Student: The target is fatty acid-binding protein, adipocyte-like, from Haliotis: MAESQSNADIIKEIRTKFVGKWKMVESNNFEAFLKEMDAPFLARKMVSTMKPDCEISIIDDQVRIYMSAMVKSQEFLFRFGETFDQDMPHGKAKLHPTFVDGKIVFDVDPVDSKHKKHKMIREIKDGKLILTLEAGNTVATRIFERA

The starting binder is: MSEGERQEKKKIFNAKLLEIVEILENAAEARKDSADPAVVAAVFSLAAQMRKYHDAGEGEEEAMELIGQGDVKYPELLSQ

The predicted pose of the binder on its target:
């Protein structure tokens, strides 16, 4: 089976590679991603320039990803392989978290079917945290360095 | 977040708030003679409210609420 890595092994990898405080240093194509997700015009102009911080931690047996900006914050608290409910900026969604090839992958399924699905992928590359956002044919990246 | 980092993020937010204010003012000015005068006046009023938050350097959550109102109430004036 391709999924032989134990939860304990996954948590150890998260603690080693992802846990800590991260500050955004680069954002690419994020306004186009917001437009693909049908974000309204003024909101896109304001939100696309924000540089949220990201804190990744472990609470008991759950992973916590905390994204905070000047006026907004978002907290994901989850166990890999267990779908969870989340209030997203665009509405309620079900998130499917997996750990694949060293990457934290969220498949985001909006509760309201007229809203679009997207994928959030977090990985460590060259000591940086890379957040990739995928919706339709649109790909955005947001790059963080350890704070 | 360090206090220096917080102040930098606040400056960036405030600069973008001013850009939003100018977008609203420009849209209303461009259409002042063709659009419903009540709508034009309302957009200028919205811009003025946001400018108060910009000038004060605080009220970021309230400013974001006004941005949302603009997107809901006046999309045809703001479409690009």
């Amino acid at each position: 089976m391709a999924e032989s890595q134990s939860n304990a092994d996954i948590i150890k990898e998260i603690r080693t590679k992802f846990v800590g405080k991260w500050k955004m240093v680069e954002s690419n194509n994020f306004e186009a991603f917001l437009k693909e997700m049908d974000a309204p015009f003024l909101a896109r102009k304001m939100v696309s320039t924000m540089k949220p911080d990201c804190e990744i931690s472990i609470i008991d047996d759950q992973v916590r990803i905390y994204m905070s900006a000047m006026v907004k914050s978002q907290e994901f608290l989850f166990r890999f392989g267990e779908t969870f409910d989340q209030d997203m900026p665009h509405g309620k969604a079900k998130l499917h978290p997996t750990f694949v090839d060293g990457k934290i992958v969220f498949d985001v399924d909006p509760v309201d079917s007229k809203h679009k699905k997207h994928k959030m992928i977090r990985e460590i590359k060259d000591g940086k945290l890379i957040l990739t956002l995928e919706a339709g044919n649109t790909v955005a990246t947001r790059i963080f360095e350890r704070a | 977040m360090s206090e220096g980092e917080r102040q930098e993020k606040k400056k960036i937010f405030n600069a973008k708030l001013l850009e939003i204010v100018e977008i609203l003012e420009n849209a209303a000015e461009a259409r002042k003679d063709s659009a419903d005068p009540a709508v034009v006046a309302a957009v200028f009023s919205l811009a003025a409210q946001m400018r108060k938050y910009h000038d004060a350097g605080e009220g970021e959550e309230e400013a974001m609420e006004l941005i949302g109102q603009g997107d809901v109430k006046y999309p045809e004036l703001l479409s690009q």

Tutor: Every structure and binding outcome here is a computer prediction, and none comes from an experiment.

Student: How does binding shift, if at all, with tryptophan in place of the binder's Gly70?

Tutor: Predicted binding falls sharply. Gly70, in helix 3, only grazes target Leu42, and with tryptophan there is no reliable bound arrangement. The large ring may not fit.

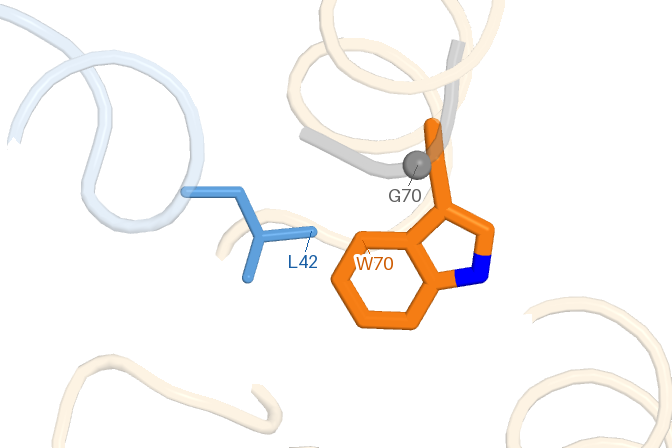
Tryptophan in place of Gly70 near target Leu42, with old side chains gray, new ones orange and target residues blue. The close-ups each come from a single predicted structure, whose polar contacts are dashed; a bond that most other predictions lack is treated as absent in the text.

Student: Can I order threonine in place of Lys16 and glutamine in place of Gly57 without losing binding?

Tutor: No, binding likely drops steeply. Lys16, in helix 1, lies against target Met46 and Thr49, while Gly57 is in a loop without lasting target contact. The variant's placement is uncertain, and either edit could be responsible.

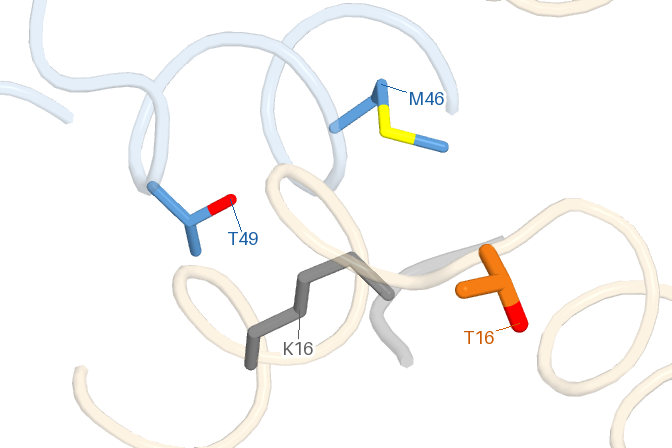
Threonine in place of Lys16, overlaid on the earlier complex, with target Met46 and Thr49.

Student: How does arginine in place of Ala48 compare with the running best?

Tutor: It falls far short in predicted affinity, with no dependable docking. Ala48, in helix 2, has no regular contact with the target, so contacts don't explain this.

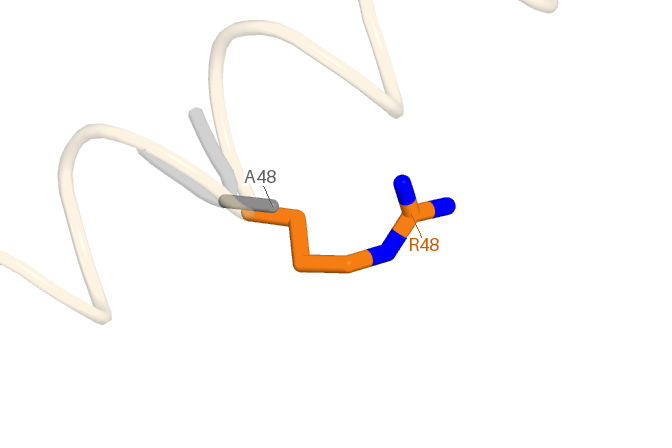
Arginine in place of Ala48, overlaid on the earlier complex, with no target residue nearby.

Student: Does arginine in place of Leu78 favour or disfavour binding?

Tutor: It strongly disfavours predicted binding, leaving no clear complex. Leu78, in helix 4, rests on target Leu42, and a charged side chain probably suits that greasy partner poorly.

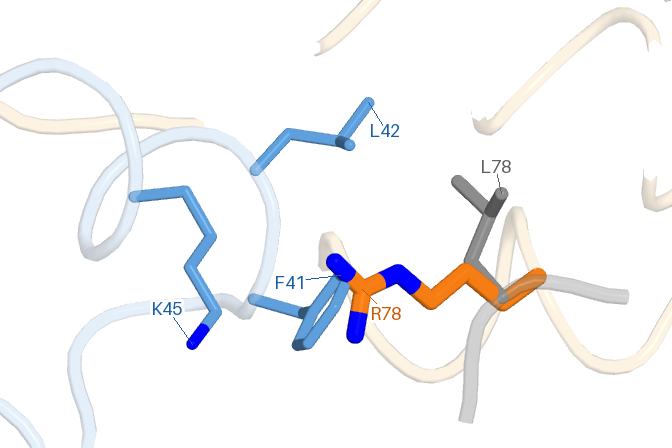
Arginine in place of Leu78, overlaid on the earlier complex, with target Phe41, Leu42 and Lys45.

Student: Were the binder to carry aspartate in place of Phe13, how would it fare?

Tutor: Likely far worse than the running best. From helix 1, Phe13 covers target Met46, Met50 and Val71. The variant finds no convincing position, presumably because aspartate removes the ring and pushes a charge into a nonpolar patch.

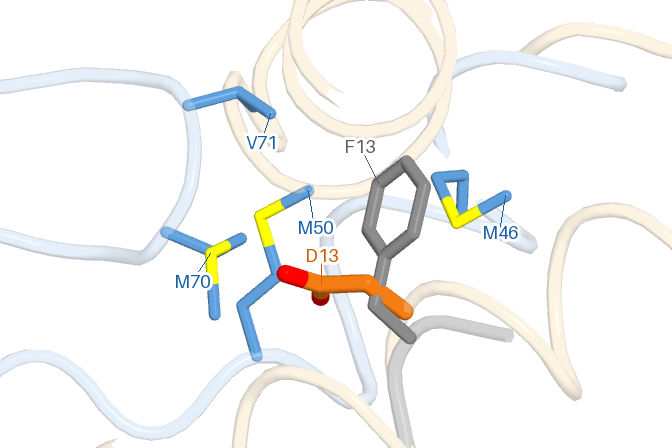
Aspartate in place of Phe13, overlaid on the earlier complex, with target Met46, Met50 and Val71.

Student: If the running best acquires glutamine in place of Glu60 and phenylalanine in place of Met64, which way does binding move?

Tutor: Far downward, most likely, and the docking becomes uncertain. Both sit in helix 3, Glu60 against target Met70 and Val71, and Met64 against target Met46, Met50 and Val71. A rigid ring might fit worse than flexible methionine, but the edits' effects can't be separated.

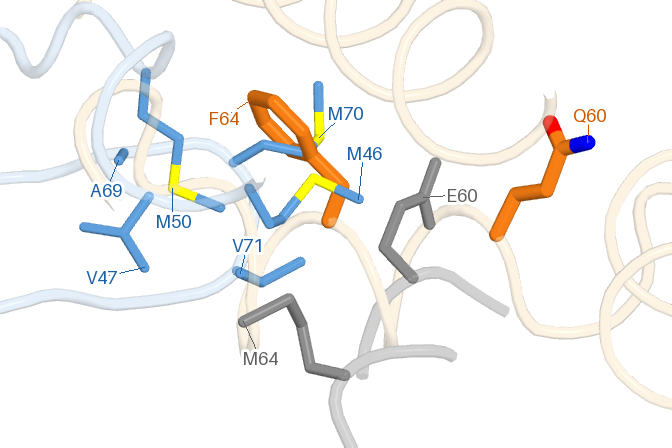
Glutamine in place of Glu60 and phenylalanine in place of Met64, overlaid on the earlier complex, with target Met46, Met50, Met70 and Val71.

Student: How does binding shift with tryptophan in place of Ile20?

Tutor: It shifts far downward in the prediction. Ile20, in helix 1, nestles against target Leu42, whereas the variant has no trustworthy placement. Both side chains are hydrophobic, so size or shape is the likely problem.

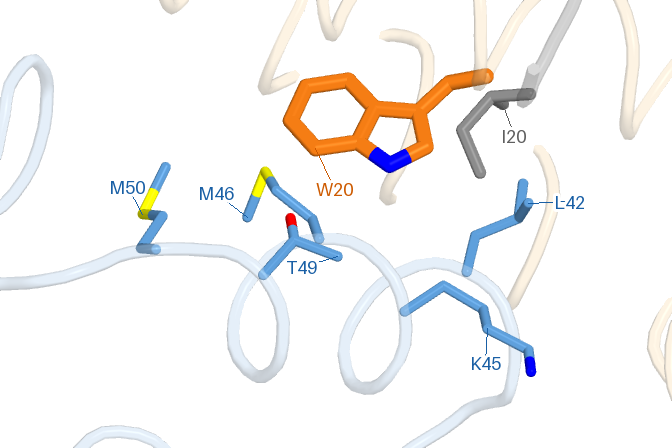
Tryptophan in place of Ile20, with target Leu42, Lys45 and Met46.

Student: Could I safely order threonine in place of Lys16 with aspartate in place of Asn26?

Tutor: No, expect much weaker binding and no settled complex. Asn26, in helix 1, makes no consistent target contact. Suspicion falls on losing Lys16 from target Met46 and Thr49 again, though that edit is still not isolated.

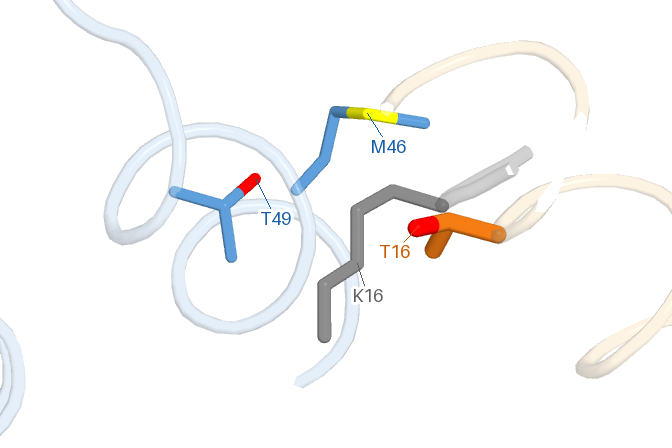
Threonine in place of Lys16, overlaid on the earlier complex, beside target Met46 and Thr49.

Student: How does aspartate in place of Ile67 compare with the running best?

Tutor: Its predicted affinity is much lower. Ile67, in helix 3, presses on target Leu42 and Met46. The variant docks unreliably, plausibly because burying a carboxylate there costs its surrounding water and offers nothing in return.

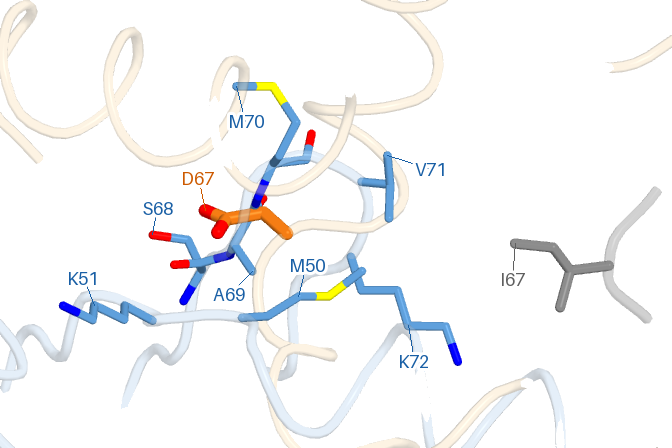
Aspartate in place of Ile67, overlaid on the earlier complex, with target Met50, Met70 and Val71.

Student: Comment on whether aspartate in place of Glu60 favours binding.

Tutor: It heavily disfavours computed binding, and the placement becomes doubtful. The charge is unchanged, so glutamate's extra carbon may be needed to lie along target Met70 and Val71.

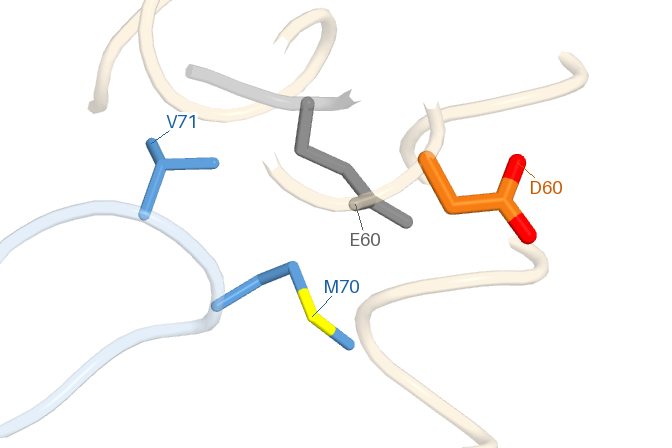
Aspartate in place of Glu60, overlaid on the earlier complex, with target Met70 and Val71.

Student: How would the binder fare with asparagine in place of Lys9 and valine in place of Phe13?

Tutor: Likely worse than the running best, which is still the starting design. Lys9, in helix 1, forms a salt bridge with target Asp53 and a hydrogen bond to the backbone of target Lys51, but asparagine merely brushes Lys51. Val13 keeps target Met46 and loses Met50 and Val71. Binder Glu60 also leaves target Val71, while binder Ile23 gains target Phe41. Either shortened side chain could account for the decline.

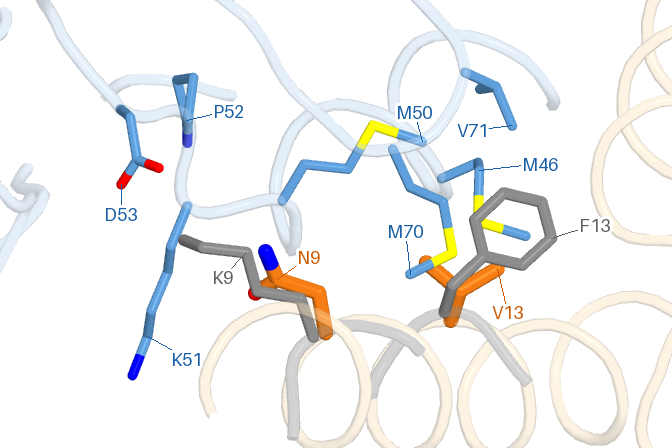
Asparagine in place of Lys9 and valine in place of Phe13, with target Met46, Met50, Lys51, Asp53 and Val71.

Student: Suppose the running best acquires tyrosine in place of Arg6. Which way does binding move?

Tutor: Far upward, most likely, and this becomes the running best. Arg6, in helix 1, hardly reaches target Met70, while tyrosine settles against it. Aromatic rings pair well with methionine, which may help seat the whole binder: its Ile20, Ile23 and Ile67 gain contacts with target Met46, Phe41 and Ala43, respectively.

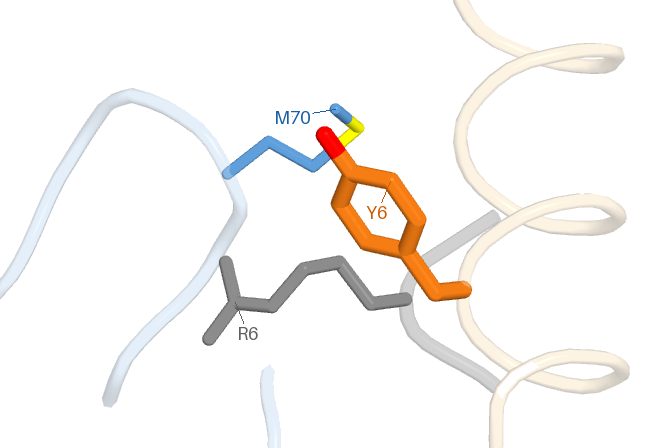
Tyrosine in place of Arg6, with target Met70.

Student: With Tyr6 carried forward, how does binding shift with isoleucine in place of Glu60?

Tutor: Predicted binding shifts steeply downward, with no credible docking. Glu60's target partners, Met70 and Val71, are nonpolar, yet greasiness is apparently not enough. Considering aspartate too, the site may need glutamate's long, unbranched shape together with its charge.

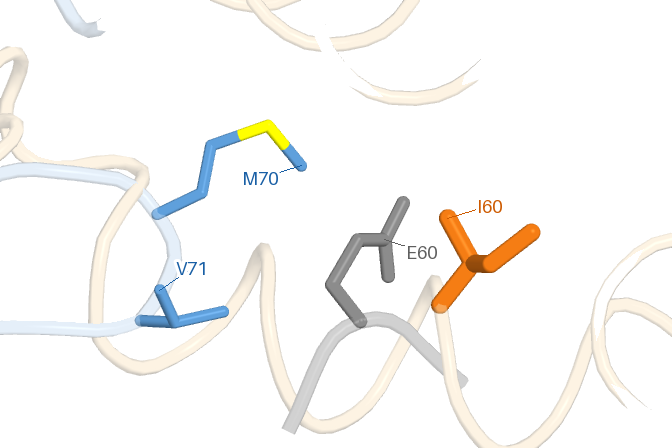
Isoleucine in place of Glu60, overlaid on the earlier complex, with target Met70 and Val71.

Student: Can I order threonine in place of Lys16 on its own without losing binding?

Tutor: No, binding likely plummets, and the complex is again poorly defined. In the running best, Lys16 stretches across target Lys45, Met46 and Thr49. Threonine probably lacks that reach, and is less comfortable in a helix. This edit alone could explain both earlier variants containing it.

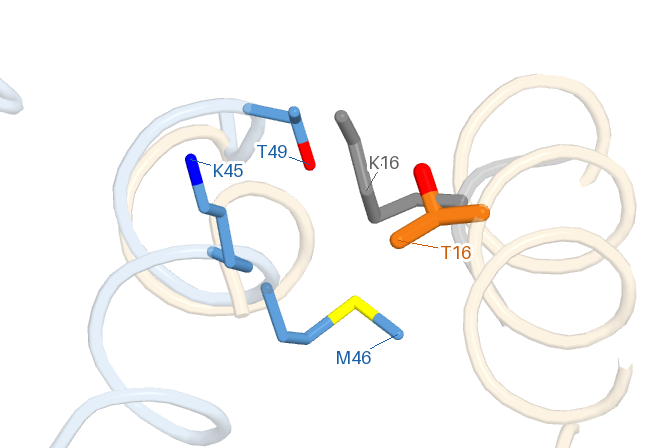
Threonine in place of Lys16, overlaid on the earlier complex, with target Lys45, Met46 and Thr49.

Student: How does glutamine in place of Lys9, with lysine in place of Asp71, compare with the running best?

Tutor: It falls well short in modelled affinity. Gln9 loses the bonds to target Asp53 and Lys51, only skimming Lys51 and Met70. Binder Asp71, in helix 3, touches target Pro40 and Leu42 and hydrogen-bonds to the backbone of Phe41, Leu42 and Ala43. Its carboxylate probably caps the start of that target helix, which lysine cannot do, and the new lysine holds no stable contact. Both polar anchors go together, so neither takes sole blame.

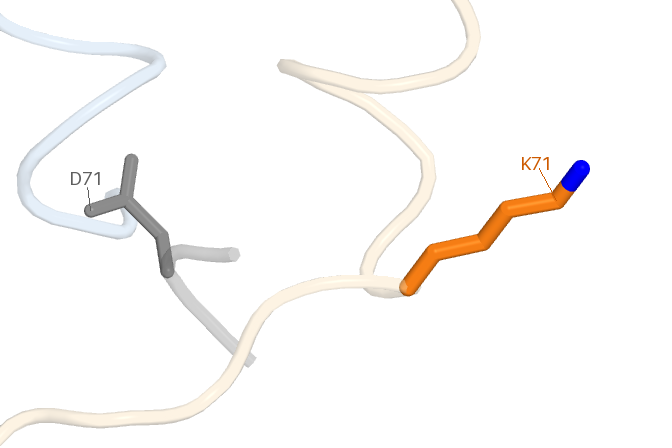
Lysine in place of Asp71, with the old binder overlaid on the new pose and no target residue nearby.

Student: Do aspartate in place of Glu5 and alanine in place of Gly70 favour or disfavour binding?

Tutor: They favour predicted binding, and both join the running best. Asp5, in helix 1, keeps glutamate's salt bridge to target Lys23. Ala70 grazes target Leu42 as glycine does, and binder Leu24 now meets Leu42 too. Alanine may steady helix 3 without tryptophan's bulk, but neither edit can be credited alone.

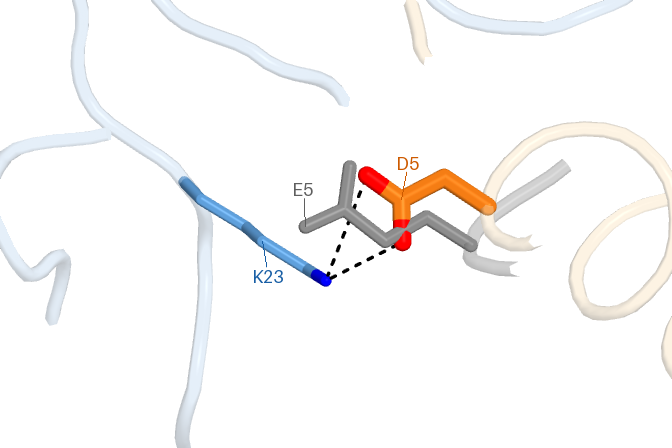
Aspartate in place of Glu5, with target Lys23.

Student: How would the binder fare with arginine in place of Ser34 and leucine in place of Tyr53?

Tutor: Likely on par with the running best, so neither edit is kept. Position 34, in a loop, and position 53, in helix 2, make no sustained target contact before or after.

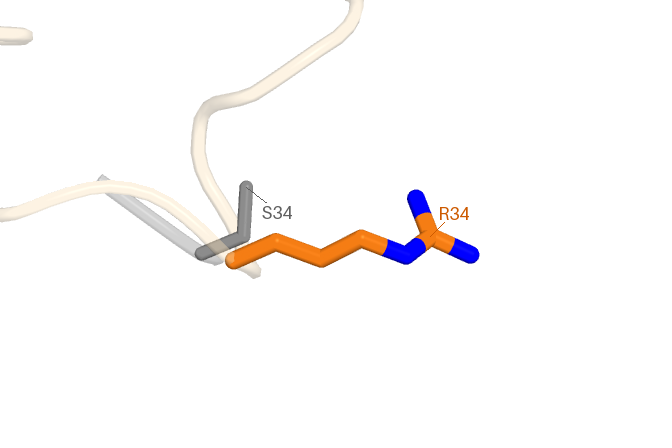
Arginine in place of Ser34, with no target residue nearby.

Student: Which design is best overall, and what does this target want?

Tutor: The best carries Asp5, Tyr6 and Ala70, and is confidently predicted to dock, with far better computed binding than the start: MSEGDYQEKKKIFNAKLLEIVEILENAAEARKDSADPAVVAAVFSLAAQMRKYHDAGEGEEEAMELIGQADVKYPELLSQ

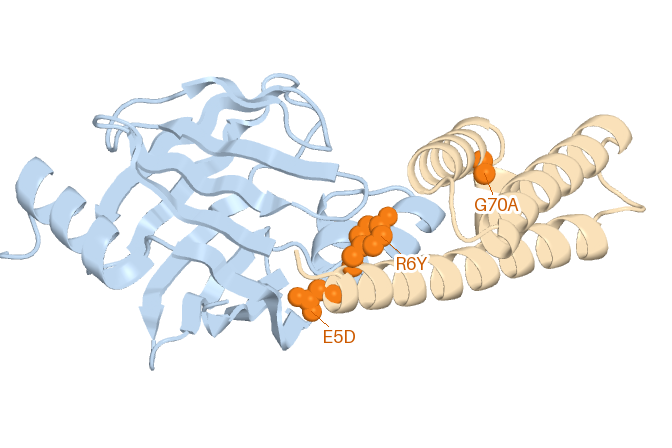
The final complex, with the target pale blue, the binder pale orange and side chains that differ from the start as orange spheres.

Tutor: The predictions favour a close-fitting hydrophobic cover for target Leu42, Met46, Met50 and Val71, supplied by binder Phe13, Ile20, Leu24, Met64, Ile67 and Leu78. They also favour an aromatic ring at binder position 6 against target Met70, and the long side chains of binder Lys16 and Glu60.

Around that core, the favoured design has an acid at position 5 for target Lys23, lysine at 9 for target Asp53 and Lys51, and aspartate at 71 for the target's Leu42 and Ala43 backbone, though none of these is tested alone. The predictions argue against charges at binder positions 13, 67 and 78, tryptophan at 20 or 70, shorter side chains at 16 or 60, and arginine at 48, even though it lies outside the interface.